# Substitutions in a minibinder against dihydrofolate reductase

The target is dihydrofolate reductase from the PVC group.

Target sequence: MKLSLIAAMDENKLIGSAEGGLPWQGIEQDRDHFRSYVEGKALLLGRKTFEEMKGWFDTDHRPYILTRDRNYVPEISAKVAFSFDEVIIQAEKERENELVVCGGAAIYERAIDSADLIILTILHSTFIVQSEPKFFPKWDPKKFIEISRREFAPSENNDFGMSIVHLQS

Starting minibinder: NKKELSEEELAELLQEFQKALYKIFKKYGKSKKSIRLMQKFYEMFKKEVKKNPKEAKKIFNMIVKEFEEALKKLNQ

Computed backbone of the complex, before any changes:
Amino acid sequence: MKLSLIAAMDENKLIGSAEGGLPWQGIEQDRDHFRSYVEGKALLLGRKTFEEMKGWFDTDHRPYILTRDRNYVPEISAKVAFSFDEVIIQAEKERENELVVCGGAAIYERAIDSADLIILTILHSTFIVQSEPKFFPKWDPKKFIEISRREFAPSENNDFGMSIVHLQS
Amino acid sequence: NKKELSEEELAELLQEFQKALYKIFKKYGKSKKSIRLMQKFYEMFKKEVKKNPKEAKKIFNMIVKEFEEALKKLNQ
Repeated sequence: MKLSLIAAMDENKLIGSAEGGLPWQGIEQDRDHFRSYVEGKALLLGRKTFEEMKGWFDTDHRPYILTRDRNYVPEISAKVAFSFDEVIIQAEKERENELVVCGGAAIYERAIDSADLIILTILHSTFIVQSEPKFFPKWDPKKFIEISRREFAPSENNDFGMSIVHLQS
Repeated sequence: NKKELSEEELAELLQEFQKALYKIFKKYGKSKKSIRLMQKFYEMFKKEVKKNPKEAKKIFNMIVKEFEEALKKLNQ
């Protein structure tokens, strides 16, 4: 089974904050990229990230929620696991071809050493958040090689550009 | 020989700086004025480190201290 991480971050690897919400507005090209990449694939999310996205999911999505709360019951159909290893076992049992890690920071940190692919939207700016900042983990640049890069110019609503890069192990 | 910061070193320094500002900001509560101060001090740090990368640790400590002093005055 292929393990991929997908994230959007600023130039200093900021991915969000403990209270949720992003300092940048939703960017259509990034949103479309995300939707296109994850289509038909299993998605691994932490509980907070899943709850922020629950209105986004439809019946074609297969979310796997990683939480330490054994009493957690999701409002929509989703698989629940209580450790990273349990998620991998469940996904392999379901014969998933790819598991895509969608966040948050703790899940990225747990998964990154096992990842086959890291897909990053890099916003060409730096941001500050009003709650505990969360960052994408460091990776070994000798292990993960950039195989693809797409560049996007600043938009009408944003004075910064962005890149979408693929880093393959 | 470590007189200039690589892109990765600068990013890590800015991460640590943002964490330091948040710890101080948390002590004094959220307001429009304190949020604007945090943003201003973050941009000031980024600018000063790019100008004087060799003094990055000194600049870090100085600006963190100045930020806390500014927040204390704001809440008096």

All structures and binding effects described here are computed, not measured.

## Trial 1

What does Y22H/Q39M do to the starting design?

Prediction: The modelled interface deteriorates, so the start remains the incumbent, the best design so far. Binder Y22 in helix 1 lies against target Q130 through P133, and binder Q39 in helix 2 touches target I128. The variant cannot be placed reliably, leaving each substitution's role unclear.

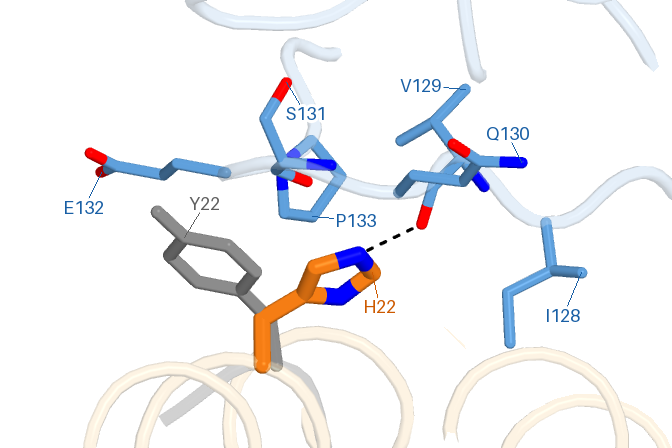
Y22H beside target I128 through P133, with the old side chain gray, the new one orange and target residues blue. Here and below, any dashes link polar atoms that lie close in one sampled model; the text follows the consensus of the predictions, so the two can differ.

## Trial 2

How does Q18F/K19M in helix 1 fare?

Prediction: The design is predicted to bind far worse. Binder Q18 hydrogen-bonds to the backbone of target F127 and V129, while binder K19 rests on target F135. Phenylalanine cannot form those bonds, a plausible cost, although the variant's position is too uncertain to check.

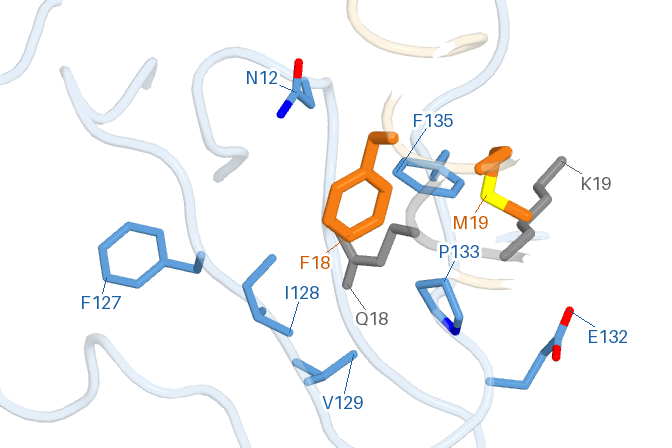
Q18F/K19M with target residues including F127, V129 and F135.

## Trial 3

What follows from Q15L/K19L in the same helix?

Prediction: The predicted effect is strongly negative. Both original side chains touch target F135, and binder Q15 also hydrogen-bonds to the backbone of target N12. Leucine could suit an aromatic neighbour but cannot supply that bond. No dependable pose emerges.

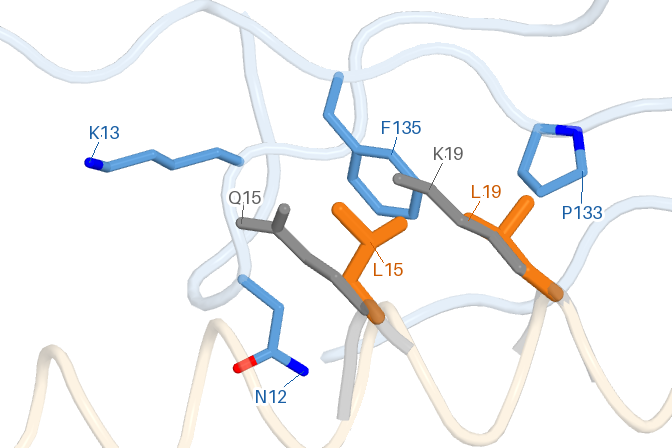
Q15L/K19L laid onto the incumbent's pose, near target N12, K13, P133 and F135.

## Trial 4

What happens when Y42F removes a hydroxyl from helix 2?

Prediction: The modelled interface improves, and Y42F is carried forward. Tyrosine hydrogen-bonds to target N12 and touches target T126 and I128, whereas phenylalanine keeps only I128. Lost contacts do not explain the gain; perhaps the hydroxyl's bond fails to repay the cost of shedding water.

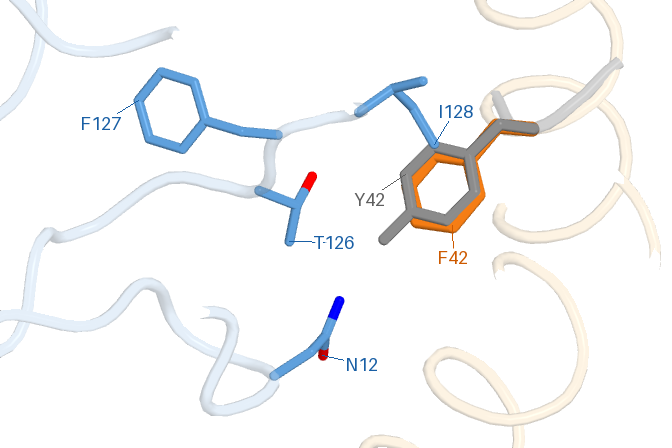
Y42F beside target N12, T126, F127 and I128.

## Trial 5

How does E8F/L14A in helix 1 compare with the incumbent?

Prediction: It is expected to bind far worse. Binder E8 forms a salt bridge with target K13, which the uncharged phenylalanine only grazes. Binder A14 still meets target N12, with a smaller side chain. Losing either the charge pair or the leucine's bulk could be responsible.

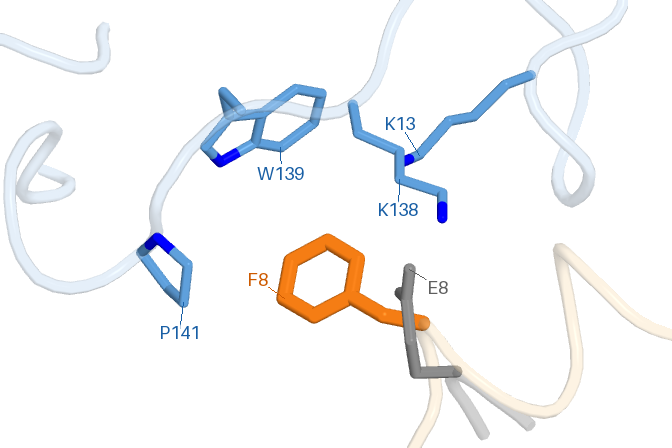
E8F with target K13, K138, W139 and P141.

## Trial 6

What comes of K19I/M38T, one substitution in each helix?

Prediction: The modelled interface deteriorates sharply. Binder I19 retains the contact with target F135, but short, polar T38 scarcely reaches target I128, where methionine meets both I128 and Q130. Binder Y22 and F25 also lose target Q130, and binder K30 loses its salt bridge to target E19, suggesting a wider loosening.

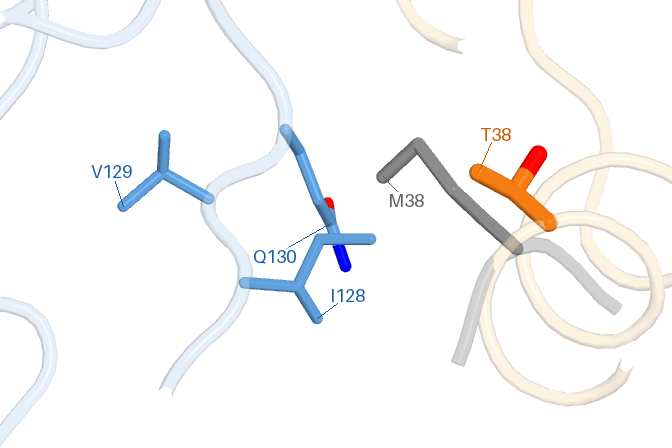
M38T beside target I128, V129 and Q130.

## Trial 7

What is the effect of I35F/K46M in helix 2?

Prediction: The predicted effect is positive, and both substitutions enter the incumbent. Binder I35 touches only target Q130, while the larger phenylalanine spans I128, V129 and Q130. Binder M46 trades lysine's hydrogen bond to target T126 for packing, and binder K30 gains a bond to the target Q130 backbone. Broader nonpolar coverage may outweigh some packing lost elsewhere, though neither substitution can take sole credit.

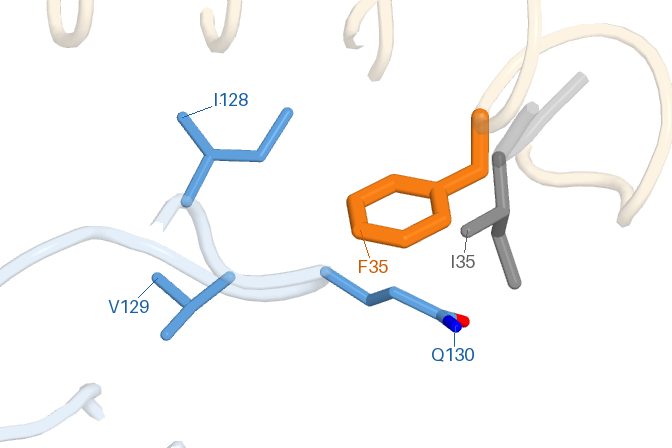
I35F beside target I128, V129 and Q130.

## Trial 8

What does F35V alone do at that site?

Prediction: The variant is predicted to bind worse. Valine keeps target Q130 but no longer reaches I128 or V129, and binder K30 loses its backbone bond. This suggests that the loop rewards the reach of the ring.

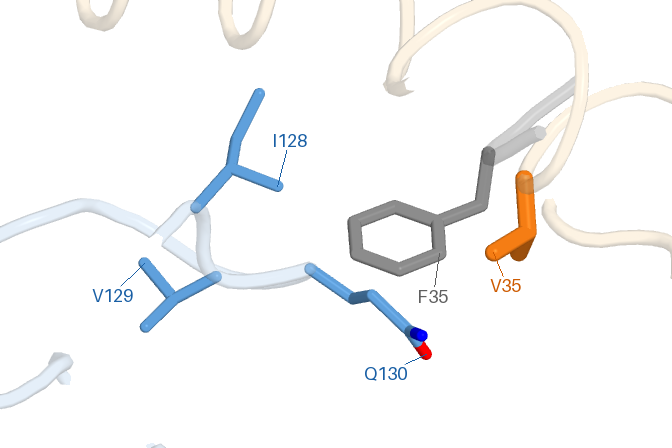
F35V beside target I128, V129 and Q130.

## Trial 9

How does the design respond to Q15M in helix 1?

Prediction: The modelled interface deteriorates. Methionine preserves packing against target F135 but gives up the hydrogen bond to the target N12 backbone. With nothing else substituted, this points to the glutamine amide as a useful feature.

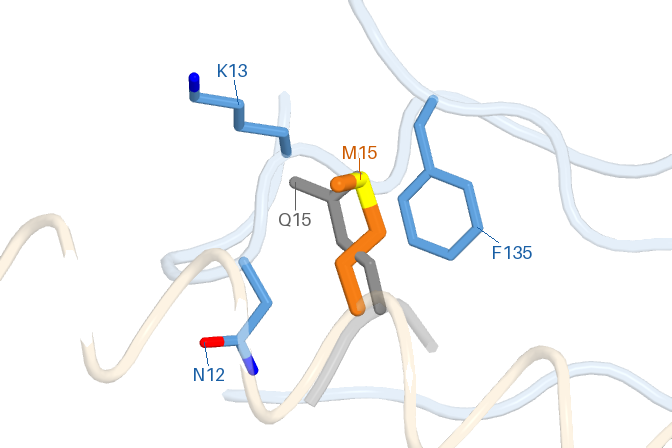
Q15M near target N12, K13 and F135.

## Trial 10

What about Q15F/F42Y, which alters both helices?

Prediction: The predicted effect is strongly negative, and the variant has no reliable placement. Binder F15 lacks the amide that bonds to target N12, while Y42 returns a hydroxyl to the ring beside target T126 and I128. Trials 4 and 9 suggest that both could contribute.

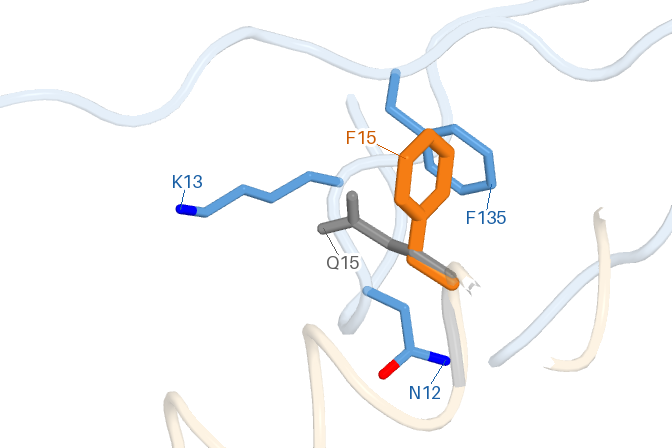
Q15F laid onto the incumbent's pose, near target N12, K13 and F135.

## Trial 11

Where does A11H/Q15L in helix 1 lead?

Prediction: Computed binding is far worse. Binder A11 only brushes target E11 and N12, and the variant's pose is too uncertain to show what histidine does there. Leucine again removes the amide that bonds to the target backbone, a likely part of the cost.

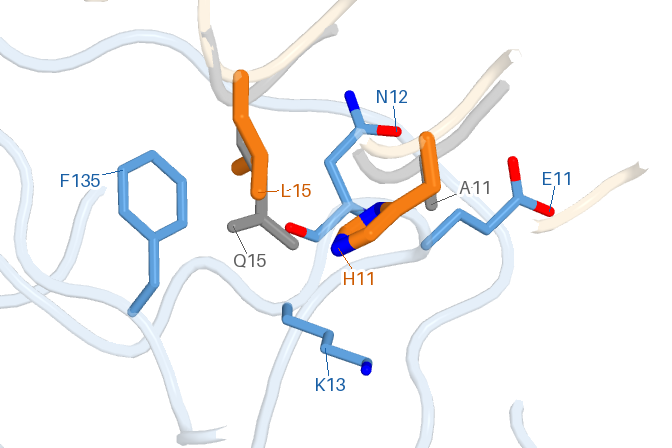
A11H/Q15L with target E11, N12, K13 and F135.

## Trial 12

How does K19R/F35M, spanning both helices, compare?

Prediction: The modelled interface deteriorates greatly. Binder R19 still touches target F135, and binder M35 still spans target I128 through Q130, so the direct contacts do not explain the drop. Elsewhere, binder K30 loses its backbone bond and binder F42 loses target T126, which may reflect an altered fit.

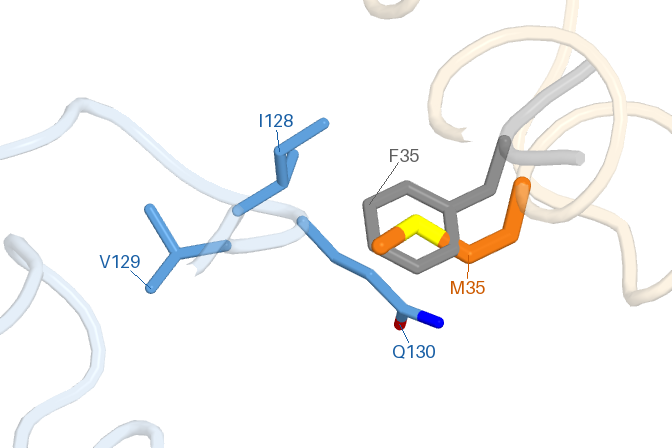
F35M beside target I128, V129 and Q130.

## Trial 13

What results from the neighbouring substitutions A11Y/E12Q?

Prediction: The design is predicted to bind far worse. In helix 1, binder E12 lies along target K138 and forms a salt bridge that neutral glutamine cannot retain. Binder Y11 adds bulk yet only skims target E11 through K13, apparently offering little in return.

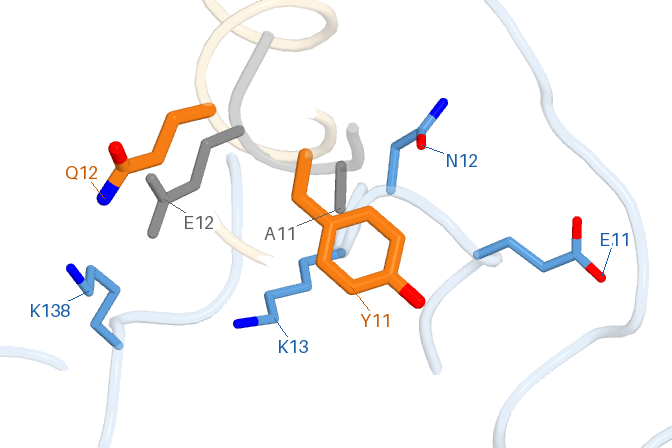
A11Y/E12Q with target E11, N12, K13 and K138.

## Trial 14

What does A11I/K54A, in helix 1 and a loop, change?

Prediction: The modelled interface improves, making this the incumbent. Isoleucine settles against target N12 and K13, where alanine makes little contact, while binder position 54 has no stable target partner before or after. The added packing may help, but it is not tested separately. The gain comes despite losses that include the bridge from binder E8 to target K13 and the bond from binder Q18 to target V129.

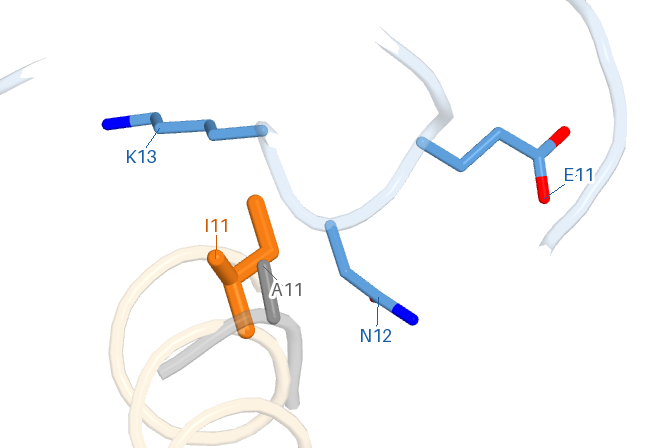
A11I beside target E11, N12 and K13.

## Trial 15

How does helix 1 take the two acidic residues of I11E/Q15E?

Prediction: The predicted effect is strongly negative, with no trustworthy pose. A charge replaces the nonpolar side chain against target N12 and K13. At binder position 15, glutamate resembles glutamine in shape but cannot donate a hydrogen bond, which may break the link to the target backbone.

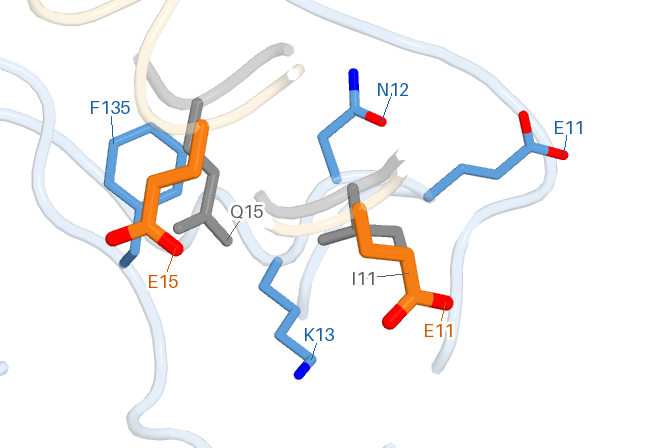
I11E/Q15E with target E11, N12, K13 and F135.

## Trial 16

What happens with L14N/Q18H in helix 1?

Prediction: The design is predicted to bind better and becomes the incumbent. Binder N14 keeps leucine's contact with target N12 and adds a hydrogen bond to it. Binder H18 bonds to the backbone of target V129 instead of F127, and its ring adds target L14 and F135 to the existing I128 and P133 contacts. Both combine polar bonding with packing, so either may drive the gain.

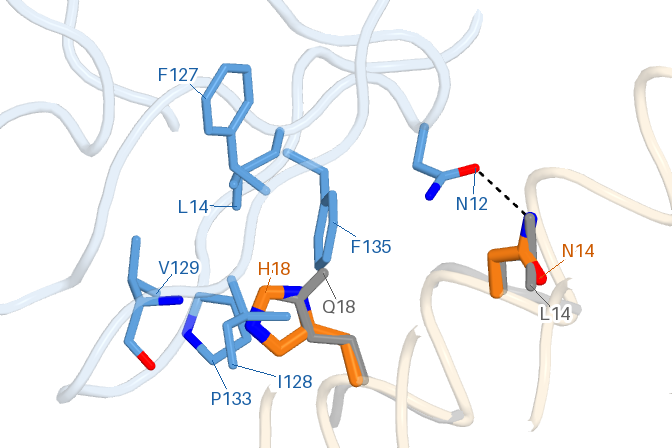
L14N/Q18H among target residues including N12, L14, V129 and F135.

## Trial 17

How does E12D/H18R in that helix fare?

Prediction: The predicted effect is negative. Shorter binder D12 keeps the salt bridge to target K138 but loses the packing. Binder R18 gains a bridge to target D10 and backbone bonds to N12 and F127, while leaving target L14, V129 and P133. Binder N14 also loses its hydrogen bond. The new polar contacts seem not to offset these losses.

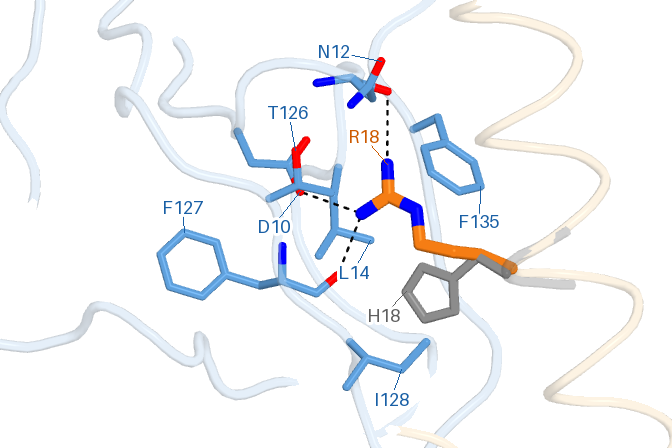
H18R with target residues including D10, N12, F127 and F135.

## Trial 18

What is the effect of K3L/Y22W, in a loop and helix 1?

Prediction: The predicted effect is about neutral, and the incumbent stays. Binder position 3 has no persistent target contact either way. Binder W22 keeps target S131 through P133 but loses Q130, and binder K30 loses its backbone bond. The larger ring brings no evident advantage.

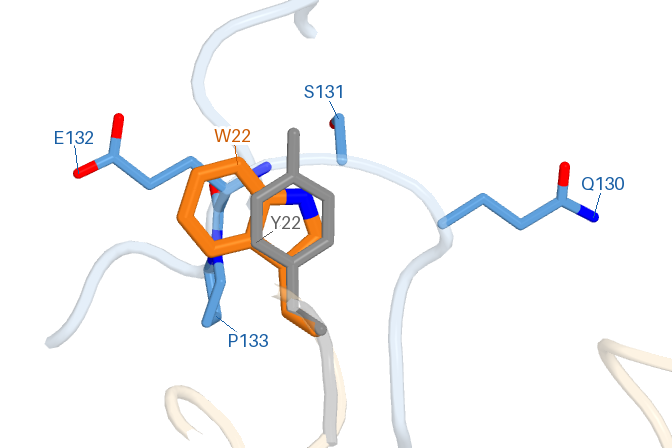
Y22W beside target Q130, S131, E132 and P133.

## Which design comes out best?

The best design carries A11I/L14N/Q18H/I35F/Y42F/K46M/K54A. It is predicted to bind far better than the start, with a confidently modelled interface.

Final sequence: NKKELSEEELIELNQEFHKALYKIFKKYGKSKKSFRLMQKFFEMFMKEVKKNPAEAKKIFNMIVKEFEEALKKLNQ

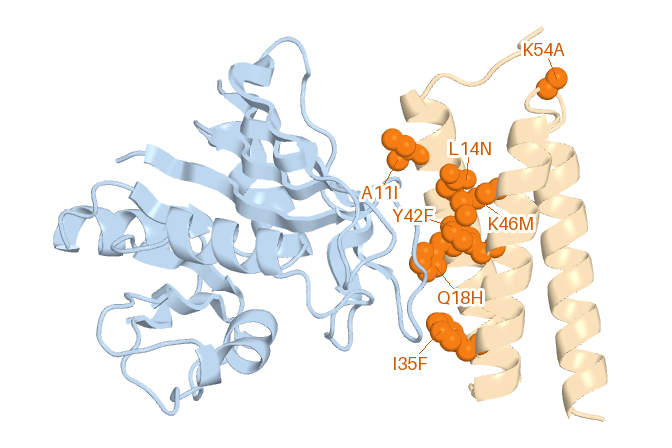
The final complex, with the target pale blue, the binder pale orange and side chains that differ from the start as orange spheres.

## What does this target want from a binder?

Along binder helix 1, the predictions favor side chains that both pack and make polar bonds: N14 and Q15 at target N12, H18 at the target V129 backbone and nearby nonpolar residues, and E12 at target K138. Around them, binder I11 meets target N12 and K13, binder K19 meets target F135, and aromatic binder Y22 covers target Q130 through P133.

In helix 2, they favor nonpolar F35, M38, F42 and M46 against the target loop from T126 to Q130. The clearest evidence, from single substitutions, supports binder Q15, F35 and F42; the other preferences rest on paired changes.

The predictions argue against removing the amide at binder position 15, shrinking 35 or restoring the hydroxyl at 42. More tentatively, they discourage neutralizing binder E8 or E12, shortening M38 or replacing K19.